How can an antibody cover a surface where exposed hydrophobic side chains lie beside charged ones? Burying the first kind is favorable, but burying the second without a partner is costly. The target here is a phage-associated protein of the BcepMu gp16 family, from Pseudomonadota, possibly a single domain of it.

Target sequence: MKTEKLRTREQVLSDFKRKGISLASWSKKNGFSPVTVFQVLNGTNSCSRGVGHKIAVTLRIKEGEIVE

Starting antibody Fv: VH: QVQLQESGPGLVKPSETLSLTCTVSGGSISTNLVEWGWIRQPPGKGLEWIGSIFASGRTQYNPSLKSRVTISVDTSKNQFSLKMNSMTAADTAVYYCARLRWVFDPSIGDFLGLNIDYWGQGTLVTVSS VL: QSALTQPPSVSGAPGQRVAISCTGSSANIGAGNYVHWYQQLPRTAPKLLIYGNSKRPSGVPDRFSGSQSGTSASLVITGLQPEDEADYFCQSDDTSSYSTVFGTGTKVTVL

Co-folded model of the target and the binder:
Amino acid sequence: MKTEKLRTREQVLSDFKRKGISLASWSKKNGFSPVTVFQVLNGTNSCSRGVGHKIAVTLRIKEGEIVE
Amino acid sequence: QVQLQESGPGLVKPSETLSLTCTVSGGSISTNLVEWGWIRQPPGKGLEWIGSIFASGRTQYNPSLKSRVTISVDTSKNQFSLKMNSMTAADTAVYYCARLRWVFDPSIGDFLGLNIDYWGQGTLVTVSS
Amino acid sequence: QSALTQPPSVSGAPGQRVAISCTGSSANIGAGNYVHWYQQLPRTAPKLLIYGNSKRPSGVPDRFSGSQSGTSASLVITGLQPEDEADYFCQSDDTSSYSTVFGTGTKVTVL
Repeated sequence: MKTEKLRTREQVLSDFKRKGISLASWSKKNGFSPVTVFQVLNGTNSCSRGVGHKIAVTLRIKEGEIVE
Repeated sequence: QVQLQESGPGLVKPSETLSLTCTVSGGSISTNLVEWGWIRQPPGKGLEWIGSIFASGRTQYNPSLKSRVTISVDTSKNQFSLKMNSMTAADTAVYYCARLRWVFDPSIGDFLGLNIDYWGQGTLVTVSS
Repeated sequence: QSALTQPPSVSGAPGQRVAISCTGSSANIGAGNYVHWYQQLPRTAPKLLIYGNSKRPSGVPDRFSGSQSGTSASLVITGLQPEDEADYFCQSDDTSSYSTVFGTGTKVTVL
């Protein structure tokens, strides 16, 4: 089983710029509030549980499972 | 309040390497959502972005300069640096260090891109024999 | 490198209105990337004047305003003052080169 390598928040920002993907568009595509995604990226969301955890795992800045 | 101060030699010989350091005070170089950048301005001319670096060490360079530019960061000293190889007279300019900020606007739910909210004083670098 | 194009100079008498254009391409302003403006007084470092096309930082007078349409942006100075004599630069992100690009610069002369 192959696990994708984790990214830093800086790599996420750089990848948005390189792929021409906006935070708003990414958030809508993945069903997240853009403000909450921003809070994960700026470090004010702990990402330990709930939606913050789901966002962090979806961004690949944290390992974990998403439980619906 | 964040302050940026350039340091380094004001005179460089042709073909040699420029080395400049920017010291950050009043704030941490490890601040989230910022990049630390170098910008230059030849006398009487416009601004040219050289490149930028995250505190993590991830860089982005102006494609026209990238073959001779290296930007680095030392978080323990709260500093970042520029090296530019193979200097010529055309590289004579005022060199600024700067903080580039990823500005978020909650009303649109998106970033407004990078702007420069703090500039260093600038240091004139002359390339002359 | 693609620069954003600005007129080299504009002039006006005190109290008049001047406008500075900033023309880009589909890779920067036309890609929906925002435009920021800097004022550079003689022999000083530039200062942020307008960000996000039209927003003013604290301390910037409301006689400075910005707008964007299509592949271009505009900075307008109303009620022109002698202290507005400076160089003005626009700036945006360029998606095709993954870089920050500046305008060519505009010198504002107060007559």

All structures and changes in binding described here come from computation, not measurement. Binder residues are marked HC (heavy chain) or LC (light chain) and numbered sequentially along each chain; unmarked residues belong to the target. The site is mostly helical, with Leu13, Leu23, Val35, Phe38 and Leu41 near the charged Glu10, Lys17 and Arg18. Each mutant is made from, and compared with, the running best, initially the starting design.

What happens with histidine in place of both HC Arg58 (CDR-H2) and HC Leu114 (CDR-H3)?

Result: The mutant is a poorer predicted binder. HC His58 keeps the arginine's hydrogen bond to Ser14 but not its packing against Gln11 and Ser14. HC His114 rests against Lys17, which the leucine only grazed. The salt bridge from HC Glu35 to Lys17 disappears, as does the hydrogen bond from LC Tyr98 to the Arg18 backbone, perhaps outweighing a new bond from HC Gln60 to Ser14.

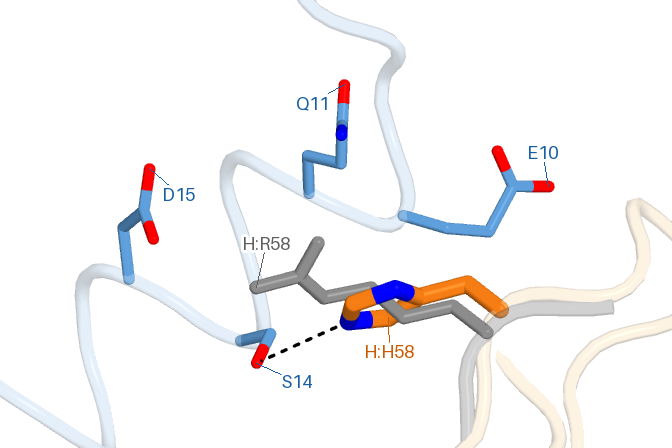
Histidine in place of HC Arg58 near Glu10, Gln11 and Ser14, with the old side chain gray, the new one orange and target residues blue. In every panel, a dashed line is a polar contact in that particular model; only those that persist from model to model count as bonds in the text.

What does phenylalanine in place of HC Gly109, in CDR-H3, do?

Result: Predicted affinity falls sharply. The glycine lies just within reach of Leu23, Ala24 and Pro34. The mutant yields no reliable pose, so crowding by the ring is only a possible explanation.

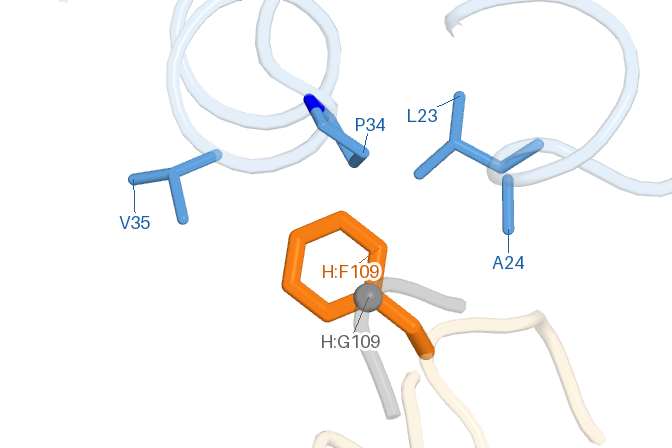
Phenylalanine in place of HC Gly109, near Leu23, Ala24, Pro34 and Val35.

In CDR-H1, how do valine in place of HC Asn32 and methionine in place of HC Leu33 fare?

Result: The pair is predicted to improve binding and becomes the running best. The valine still touches Asn42 but gives up the asparagine's hydrogen bond to its backbone, and LC Tyr98 loses its bond to Arg18. Methionine meets Leu13, Phe38 and Asn42, as leucine did. Its flexible chain may fit them better, but the contacts do not explain the gain or divide the credit.

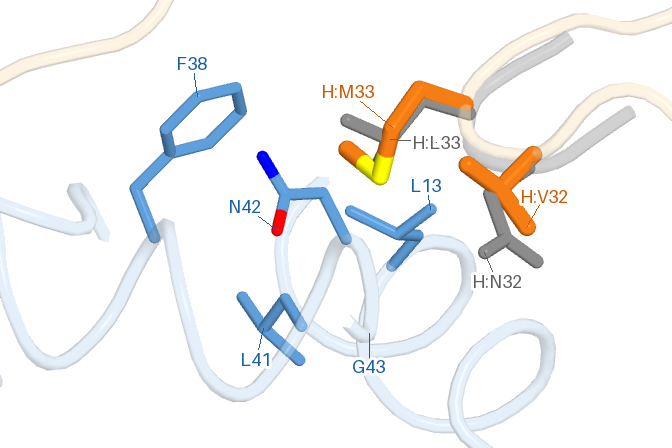
Valine in place of HC Asn32 and methionine in place of HC Leu33, with Leu13, Phe38, Leu41 and Asn42.

What follows from tyrosine in place of HC Ser56 (CDR-H2) and asparagine in place of HC Asp110 (CDR-H3)?

Result: The mutant scores far below the running best. Tyrosine trades the serine's hydrogen bond to Glu10 for packing on Glu10 and Gln11, while HC Arg58 loses Gln11. Asparagine preserves the aspartate's Leu23 backbone bond and Ala24 contact, and adds a bond to Ser22. Either the bulky ring or the missing charge could be responsible.

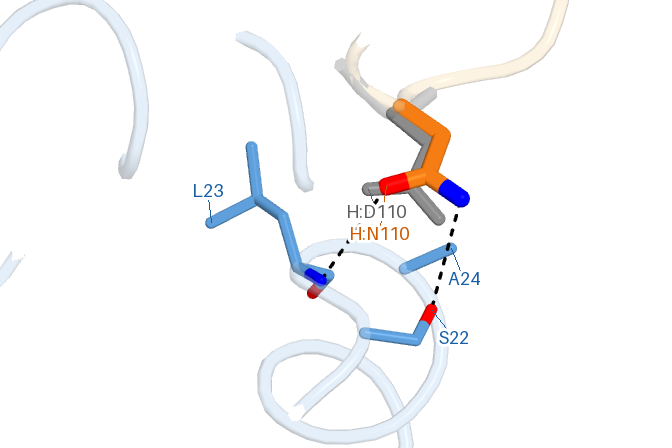
Asparagine in place of HC Asp110, beside Ser22, Leu23 and Ala24.

How does leucine in place of HC Arg58 fare?

Result: Predicted affinity rises, and this mutation is carried forward. By now the arginine lies against Gln11 and Ser14 without a hydrogen bond; leucine lies against Glu10 and Gln11. A compact nonpolar group may cover the carbon portions of those side chains well, while removing positive charge from the neighborhood of Lys17 and Arg18.

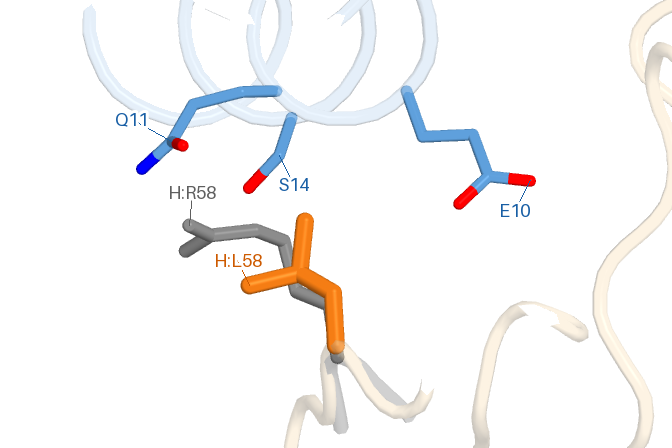
Leucine in place of HC Arg58, with Glu10, Gln11 and Ser14.

What is the effect of threonine in place of HC Phe111, in CDR-H3?

Result: It is expected to hurt badly. The ring spans Leu13, Leu23, Phe38 and Leu41, whereas threonine reaches only Leu23 and Phe38. HC Phe104 and HC Asp110 also stop packing against Leu23. A small polar side chain probably leaves this hydrophobic patch underfilled.

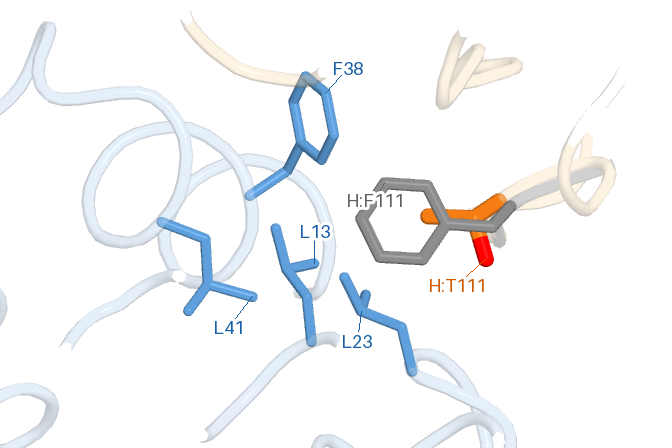
Threonine in place of HC Phe111, among Leu13, Leu23, Phe38 and Leu41.

What about valine in place of HC Leu114?

Result: Predicted binding is essentially unchanged, and the leucine stays. It only brushes Lys17, and the shorter valine makes no lasting target contact, so little seems to depend on it. HC Asp110 loses its packing against Leu23 without evident cost.

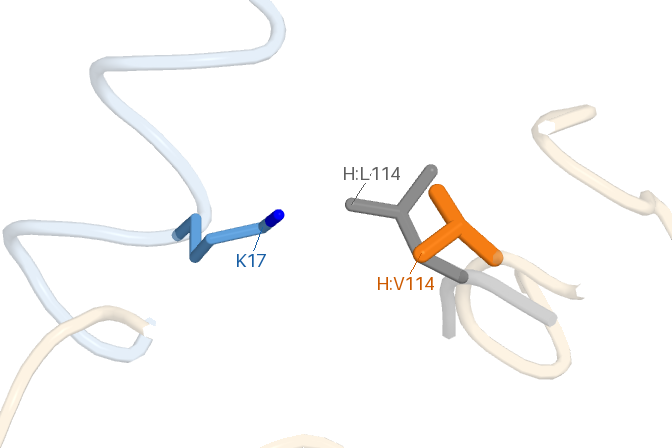
Valine in place of HC Leu114, near Lys17.

How does glutamine in place of HC Phe104, also in CDR-H3, compare?

Result: This is a much poorer predicted binder. Phenylalanine covers Leu23, Val35 and Phe38; glutamine retains only Phe38. An amide is presumably a poor substitute for a ring on this nonpolar surface, and new contacts from HC Asp110 to Ser22 and HC Leu114 to Lys17 do not compensate.

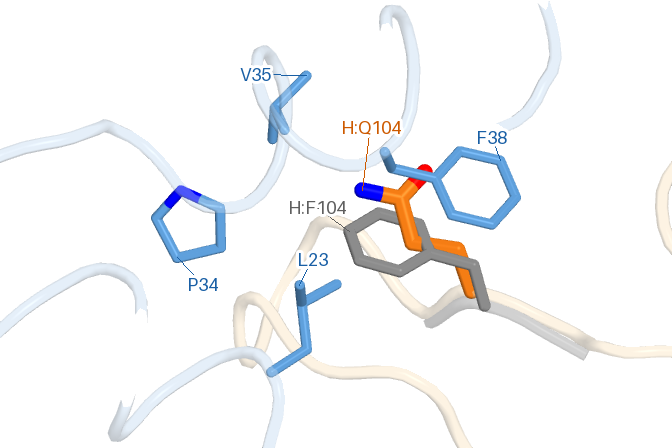
Glutamine in place of HC Phe104, with Leu23, Pro34, Val35 and Phe38.

What comes of glycine in place of both HC Phe54 (CDR-H2) and HC Ser56, leucine in place of HC Trp102 (CDR-H3), and methionine in place of HC Phe111?

Result: Together they are predicted to impair binding. HC Gly54 gives up the ring's packing on Glu10 and Leu13, HC Leu102 keeps Lys17 but loses Leu13, and HC Met111 misses Leu41. Backbone bonds to Glu10 form from HC Ala55, HC Gly56 and HC Leu58, and HC Glu35 pairs with Arg18. These gains apparently cannot repay the thinner hydrophobic cover.

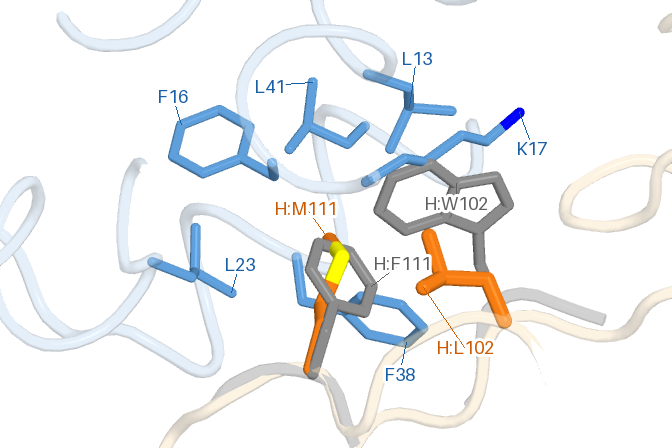
Methionine in place of HC Phe111 and leucine in place of HC Trp102, with Leu13, Lys17, Leu23, Phe38 and Leu41.

What if threonine in place of HC Phe54 and asparagine in place of HC Phe111 accompany two CDR-L3 mutations, leucine in place of LC Thr95 and glutamate in place of LC Tyr98?

Result: Predicted affinity falls. HC Thr54 hydrogen-bonds to Glu10 but leaves Leu13, and HC Asn111 merely skims Leu23 and nearby residues. LC Leu95 settles against Gly20, and LC Glu98 meets Lys19 where tyrosine met Arg18. Arg18 gains HC Glu35, HC Trp49 and HC Gln60 as partners, which may soften the loss of the rings.

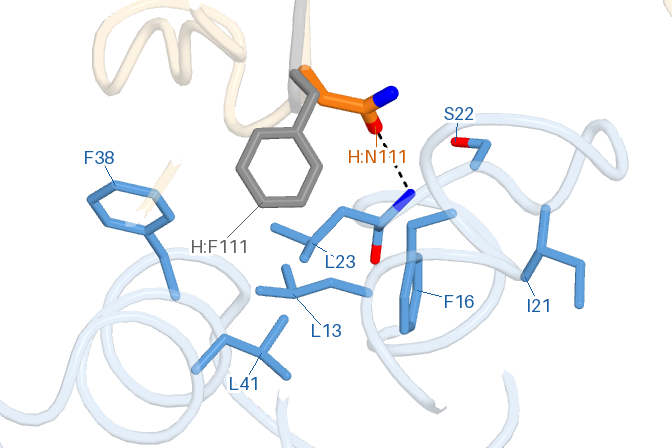
Asparagine in place of HC Phe111, with Leu13, Phe16, Ile21, Leu23 and Phe38.

How does the design respond to leucine in place of HC Phe54, phenylalanine in place of both HC Ser56 and HC Trp102, and tyrosine in place of HC Phe104?

Result: It scores far below the running best. The original residues serve Glu10, Leu13, Lys17 and the surface around Phe38. With no trustworthy pose, the cause is unclear, though keeping side chains large and mostly hydrophobic is evidently not enough.

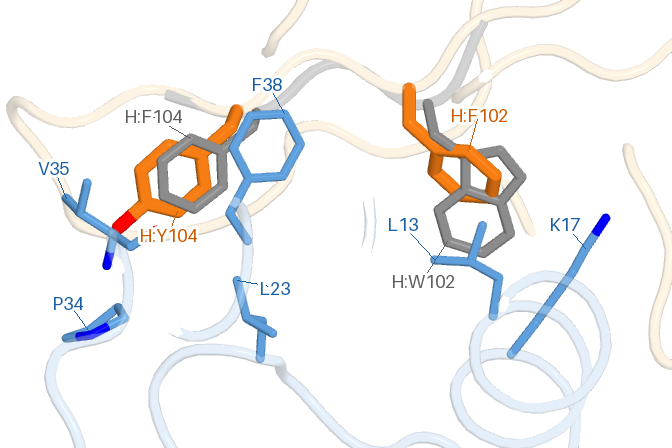
Tyrosine in place of HC Phe104 and phenylalanine in place of HC Trp102, overlaid on the earlier design's pose near Leu13, Lys17, Val35 and Phe38.

What happens with phenylalanine in place of both HC Met33 and HC Gly109?

Result: Predicted affinity drops steeply. HC Phe33 adds Leu41 to the methionine's contacts. HC Phe109 reaches Pro34 and Val35 but lacks the backbone hydrogen bond that glycine now makes with Ala24, and HC Phe104 loses Val35. Since HC Phe109 also fared badly alone, it is the likelier cause.

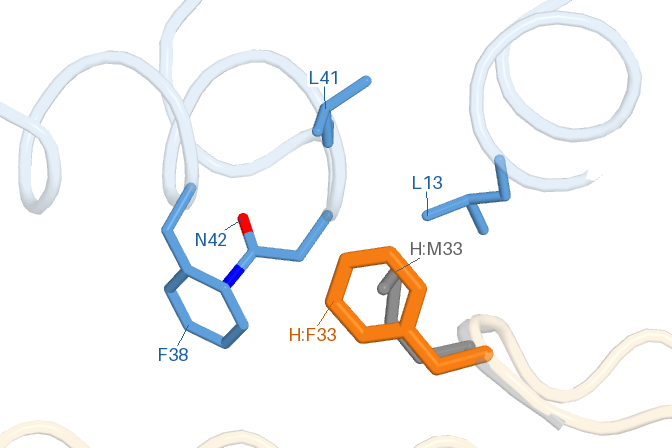
Phenylalanine in place of HC Met33, with Leu13, Phe38, Leu41 and Asn42.

What do phenylalanine in place of HC Asp110 and aspartate in place of LC Thr95 do?

Result: They are expected to hurt greatly. HC Asp110 hydrogen-bonds to the backbone of Leu23 and Ala24, which a phenyl ring cannot do, while LC Thr95 scarcely reaches Gly20. That casts suspicion on the HC mutation, but there is no dependable pose to check it against.

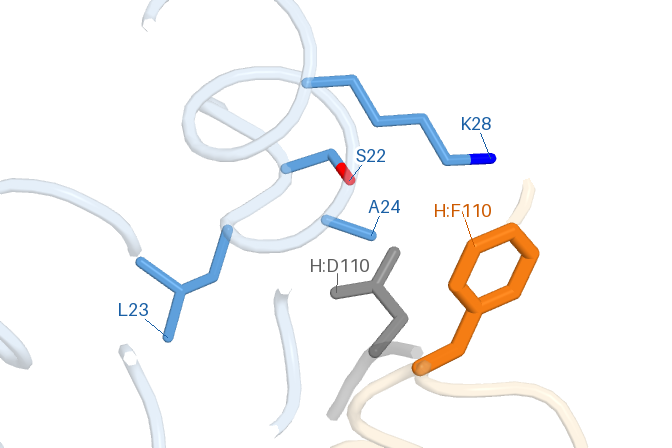
Phenylalanine in place of HC Asp110, near Ser22, Leu23, Ala24 and Lys28.

Within CDR-H3, how do leucine in place of HC Phe104 and valine in place of HC Gly109 fare?

Result: The mutant is a far poorer predicted binder. Its pose is too uncertain to interpret. Leucine offers Leu23, Val35 and Phe38 less surface than the ring, and branched valine may distort the backbone that bonds to Ala24.

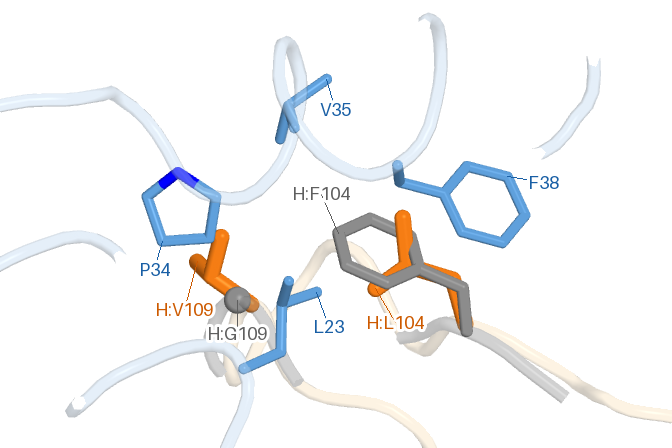
Leucine in place of HC Phe104 and valine in place of HC Gly109, near Leu23, Pro34, Val35 and Phe38.

What is the outcome with phenylalanine in place of HC Met33, tyrosine in place of both HC Gln60 (CDR-H2) and HC Gly109, and serine in place of LC Thr95?

Result: The set is predicted to impair binding severely. HC Phe33 again adds Leu41, HC Tyr60 engages Ser14 and Arg18 more fully than glutamine, and LC Ser95 stays peripheral. HC Tyr109 keeps the Ala24 bond, so losing that bond cannot be the whole problem with replacing glycine. Its ring meets Pro34 and Val35, and HC Phe104 again loses Val35, suggesting competition for space.

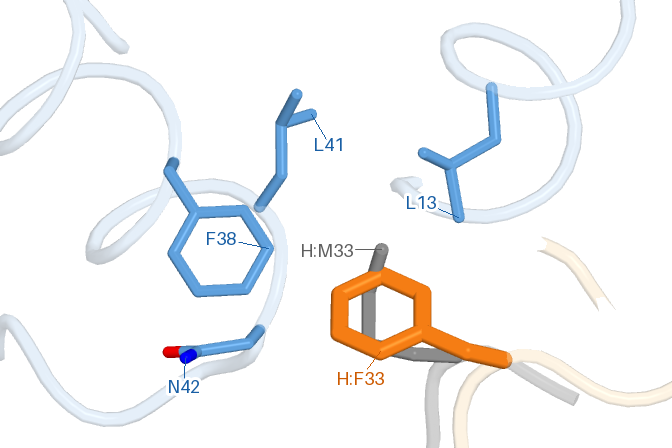
Phenylalanine in place of HC Met33, beside Leu13, Phe38, Leu41 and Asn42.

What about alanine in place of HC Ser56 and isoleucine in place of HC Asp110?

Result: Predicted affinity falls a long way. The alanine still bonds to Glu10, through backbone, but isoleucine loses the aspartate's hold on Leu23 and Ala24, and HC Phe111 slips off Leu13. The lost polar anchor is the more plausible cause, although neither mutation is isolated.

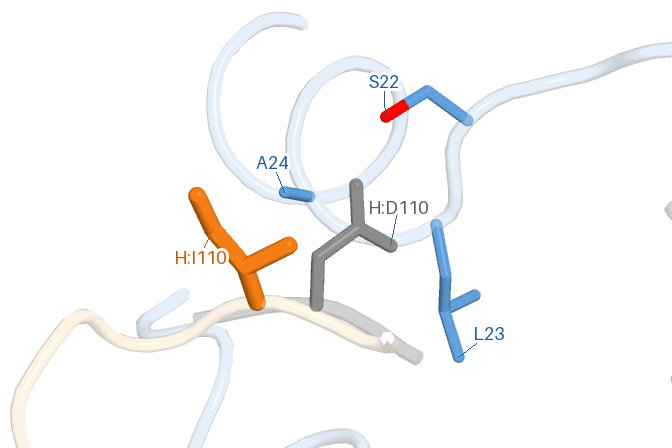
Isoleucine in place of HC Asp110, with Ser22, Leu23 and Ala24.

How do valine in place of HC Phe104, alanine in place of HC Gly109, tyrosine in place of HC Phe111 and glycine in place of LC Tyr98 combine?

Result: The mutant scores far below the running best. HC Val104 keeps only Phe38, and HC Tyr111 only Leu23, perhaps because its hydroxyl suits the nonpolar patch poorly. HC Ala109 loses the Ala24 bond, HC Asp110 lets go of Leu23, and LC Gly98 leaves Arg18. Much of the CDR-H3 grip loosens at once, so blame cannot be apportioned.

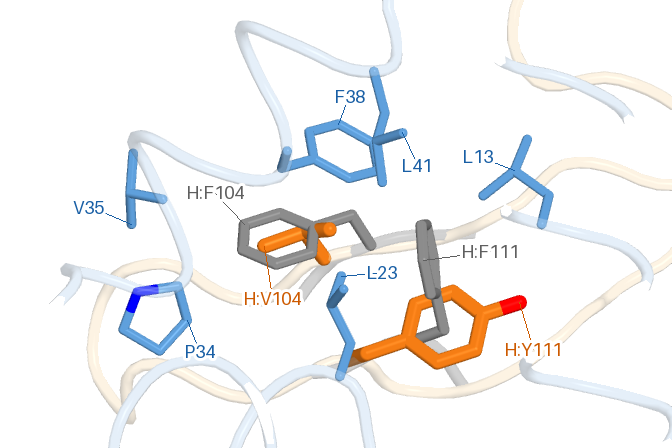
Tyrosine in place of HC Phe111 and valine in place of HC Phe104, with Leu13, Leu23, Val35, Phe38 and Leu41.

What follows from glycine in place of HC Ser56, aspartate in place of HC Gln60, valine in place of LC Tyr98 and alanine in place of LC Ser99?

Result: This is a better predicted binder and becomes the running best. HC Asp60 forms salt bridges with Lys17 and Arg18, where glutamine only grazed Ser14 and Arg18. LC Val98 packs against Lys17 as well as Arg18, HC Gly56 holds Glu10 through backbone, and LC Ala99, like the serine, makes no steady contact. HC Thr59 gains a backbone bond to Arg18. Charge pairing is an attractive explanation, but the credit belongs to the set.

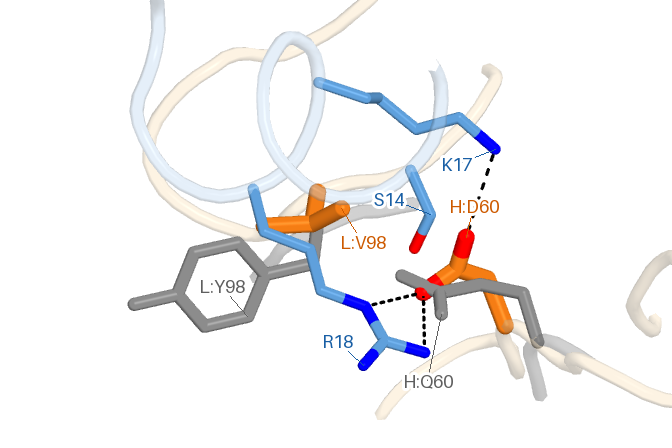
Valine in place of LC Tyr98 and aspartate in place of HC Gln60, with Ser14, Lys17 and Arg18.

That mutant is the best overall, with a confidently modelled interface and predicted binding far above the start. It carries HC Val32, HC Met33, HC Gly56, HC Leu58, HC Asp60, LC Val98 and LC Ala99.

Final design: VH: QVQLQESGPGLVKPSETLSLTCTVSGGSISTVMVEWGWIRQPPGKGLEWIGSIFAGGLTDYNPSLKSRVTISVDTSKNQFSLKMNSMTAADTAVYYCARLRWVFDPSIGDFLGLNIDYWGQGTLVTVSS VL: QSALTQPPSVSGAPGQRVAISCTGSSANIGAGNYVHWYQQLPRTAPKLLIYGNSKRPSGVPDRFSGSQSGTSASLVITGLQPEDEADYFCQSDDTSSVATVFGTGTKVTVL

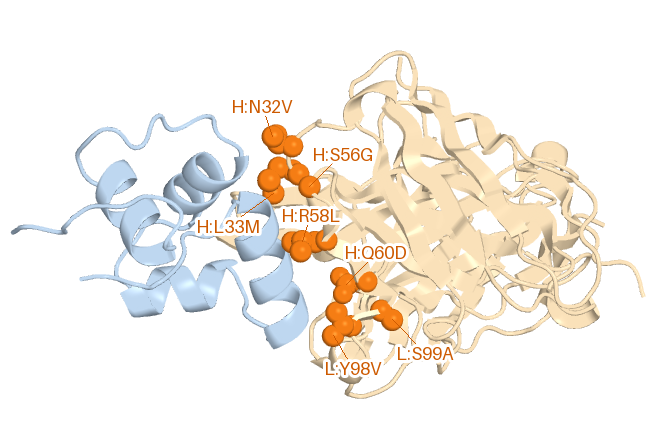
The whole final complex, with the target pale blue, the binder pale orange and side chains that differ from the start as orange spheres.

The predictions favor phenylalanine at HC 104 and HC 111, covering the hydrophobic surface of Leu13, Leu23, Val35 and Phe38; single mutations support both. HC Met33, HC Phe54 and HC Trp102 complete the cover around Leu13, though they are tested only in combinations. Beside them, the predictions favor glycine at HC 109 and aspartate at HC 110, which bonds to Ser22 and the Leu23 backbone.

Along the charged side, the favored design puts a small residue at HC 56 and leucine at HC 58 against Glu10 and Gln11. Acidic HC Glu35 meets Lys17, while HC Asp60 and nonpolar LC Val98 meet both Lys17 and Arg18. The predictions argue against small or polar replacements for the central rings, bulk at HC 109 and, less directly, rings at HC 56 or hydrophobic side chains at HC 110.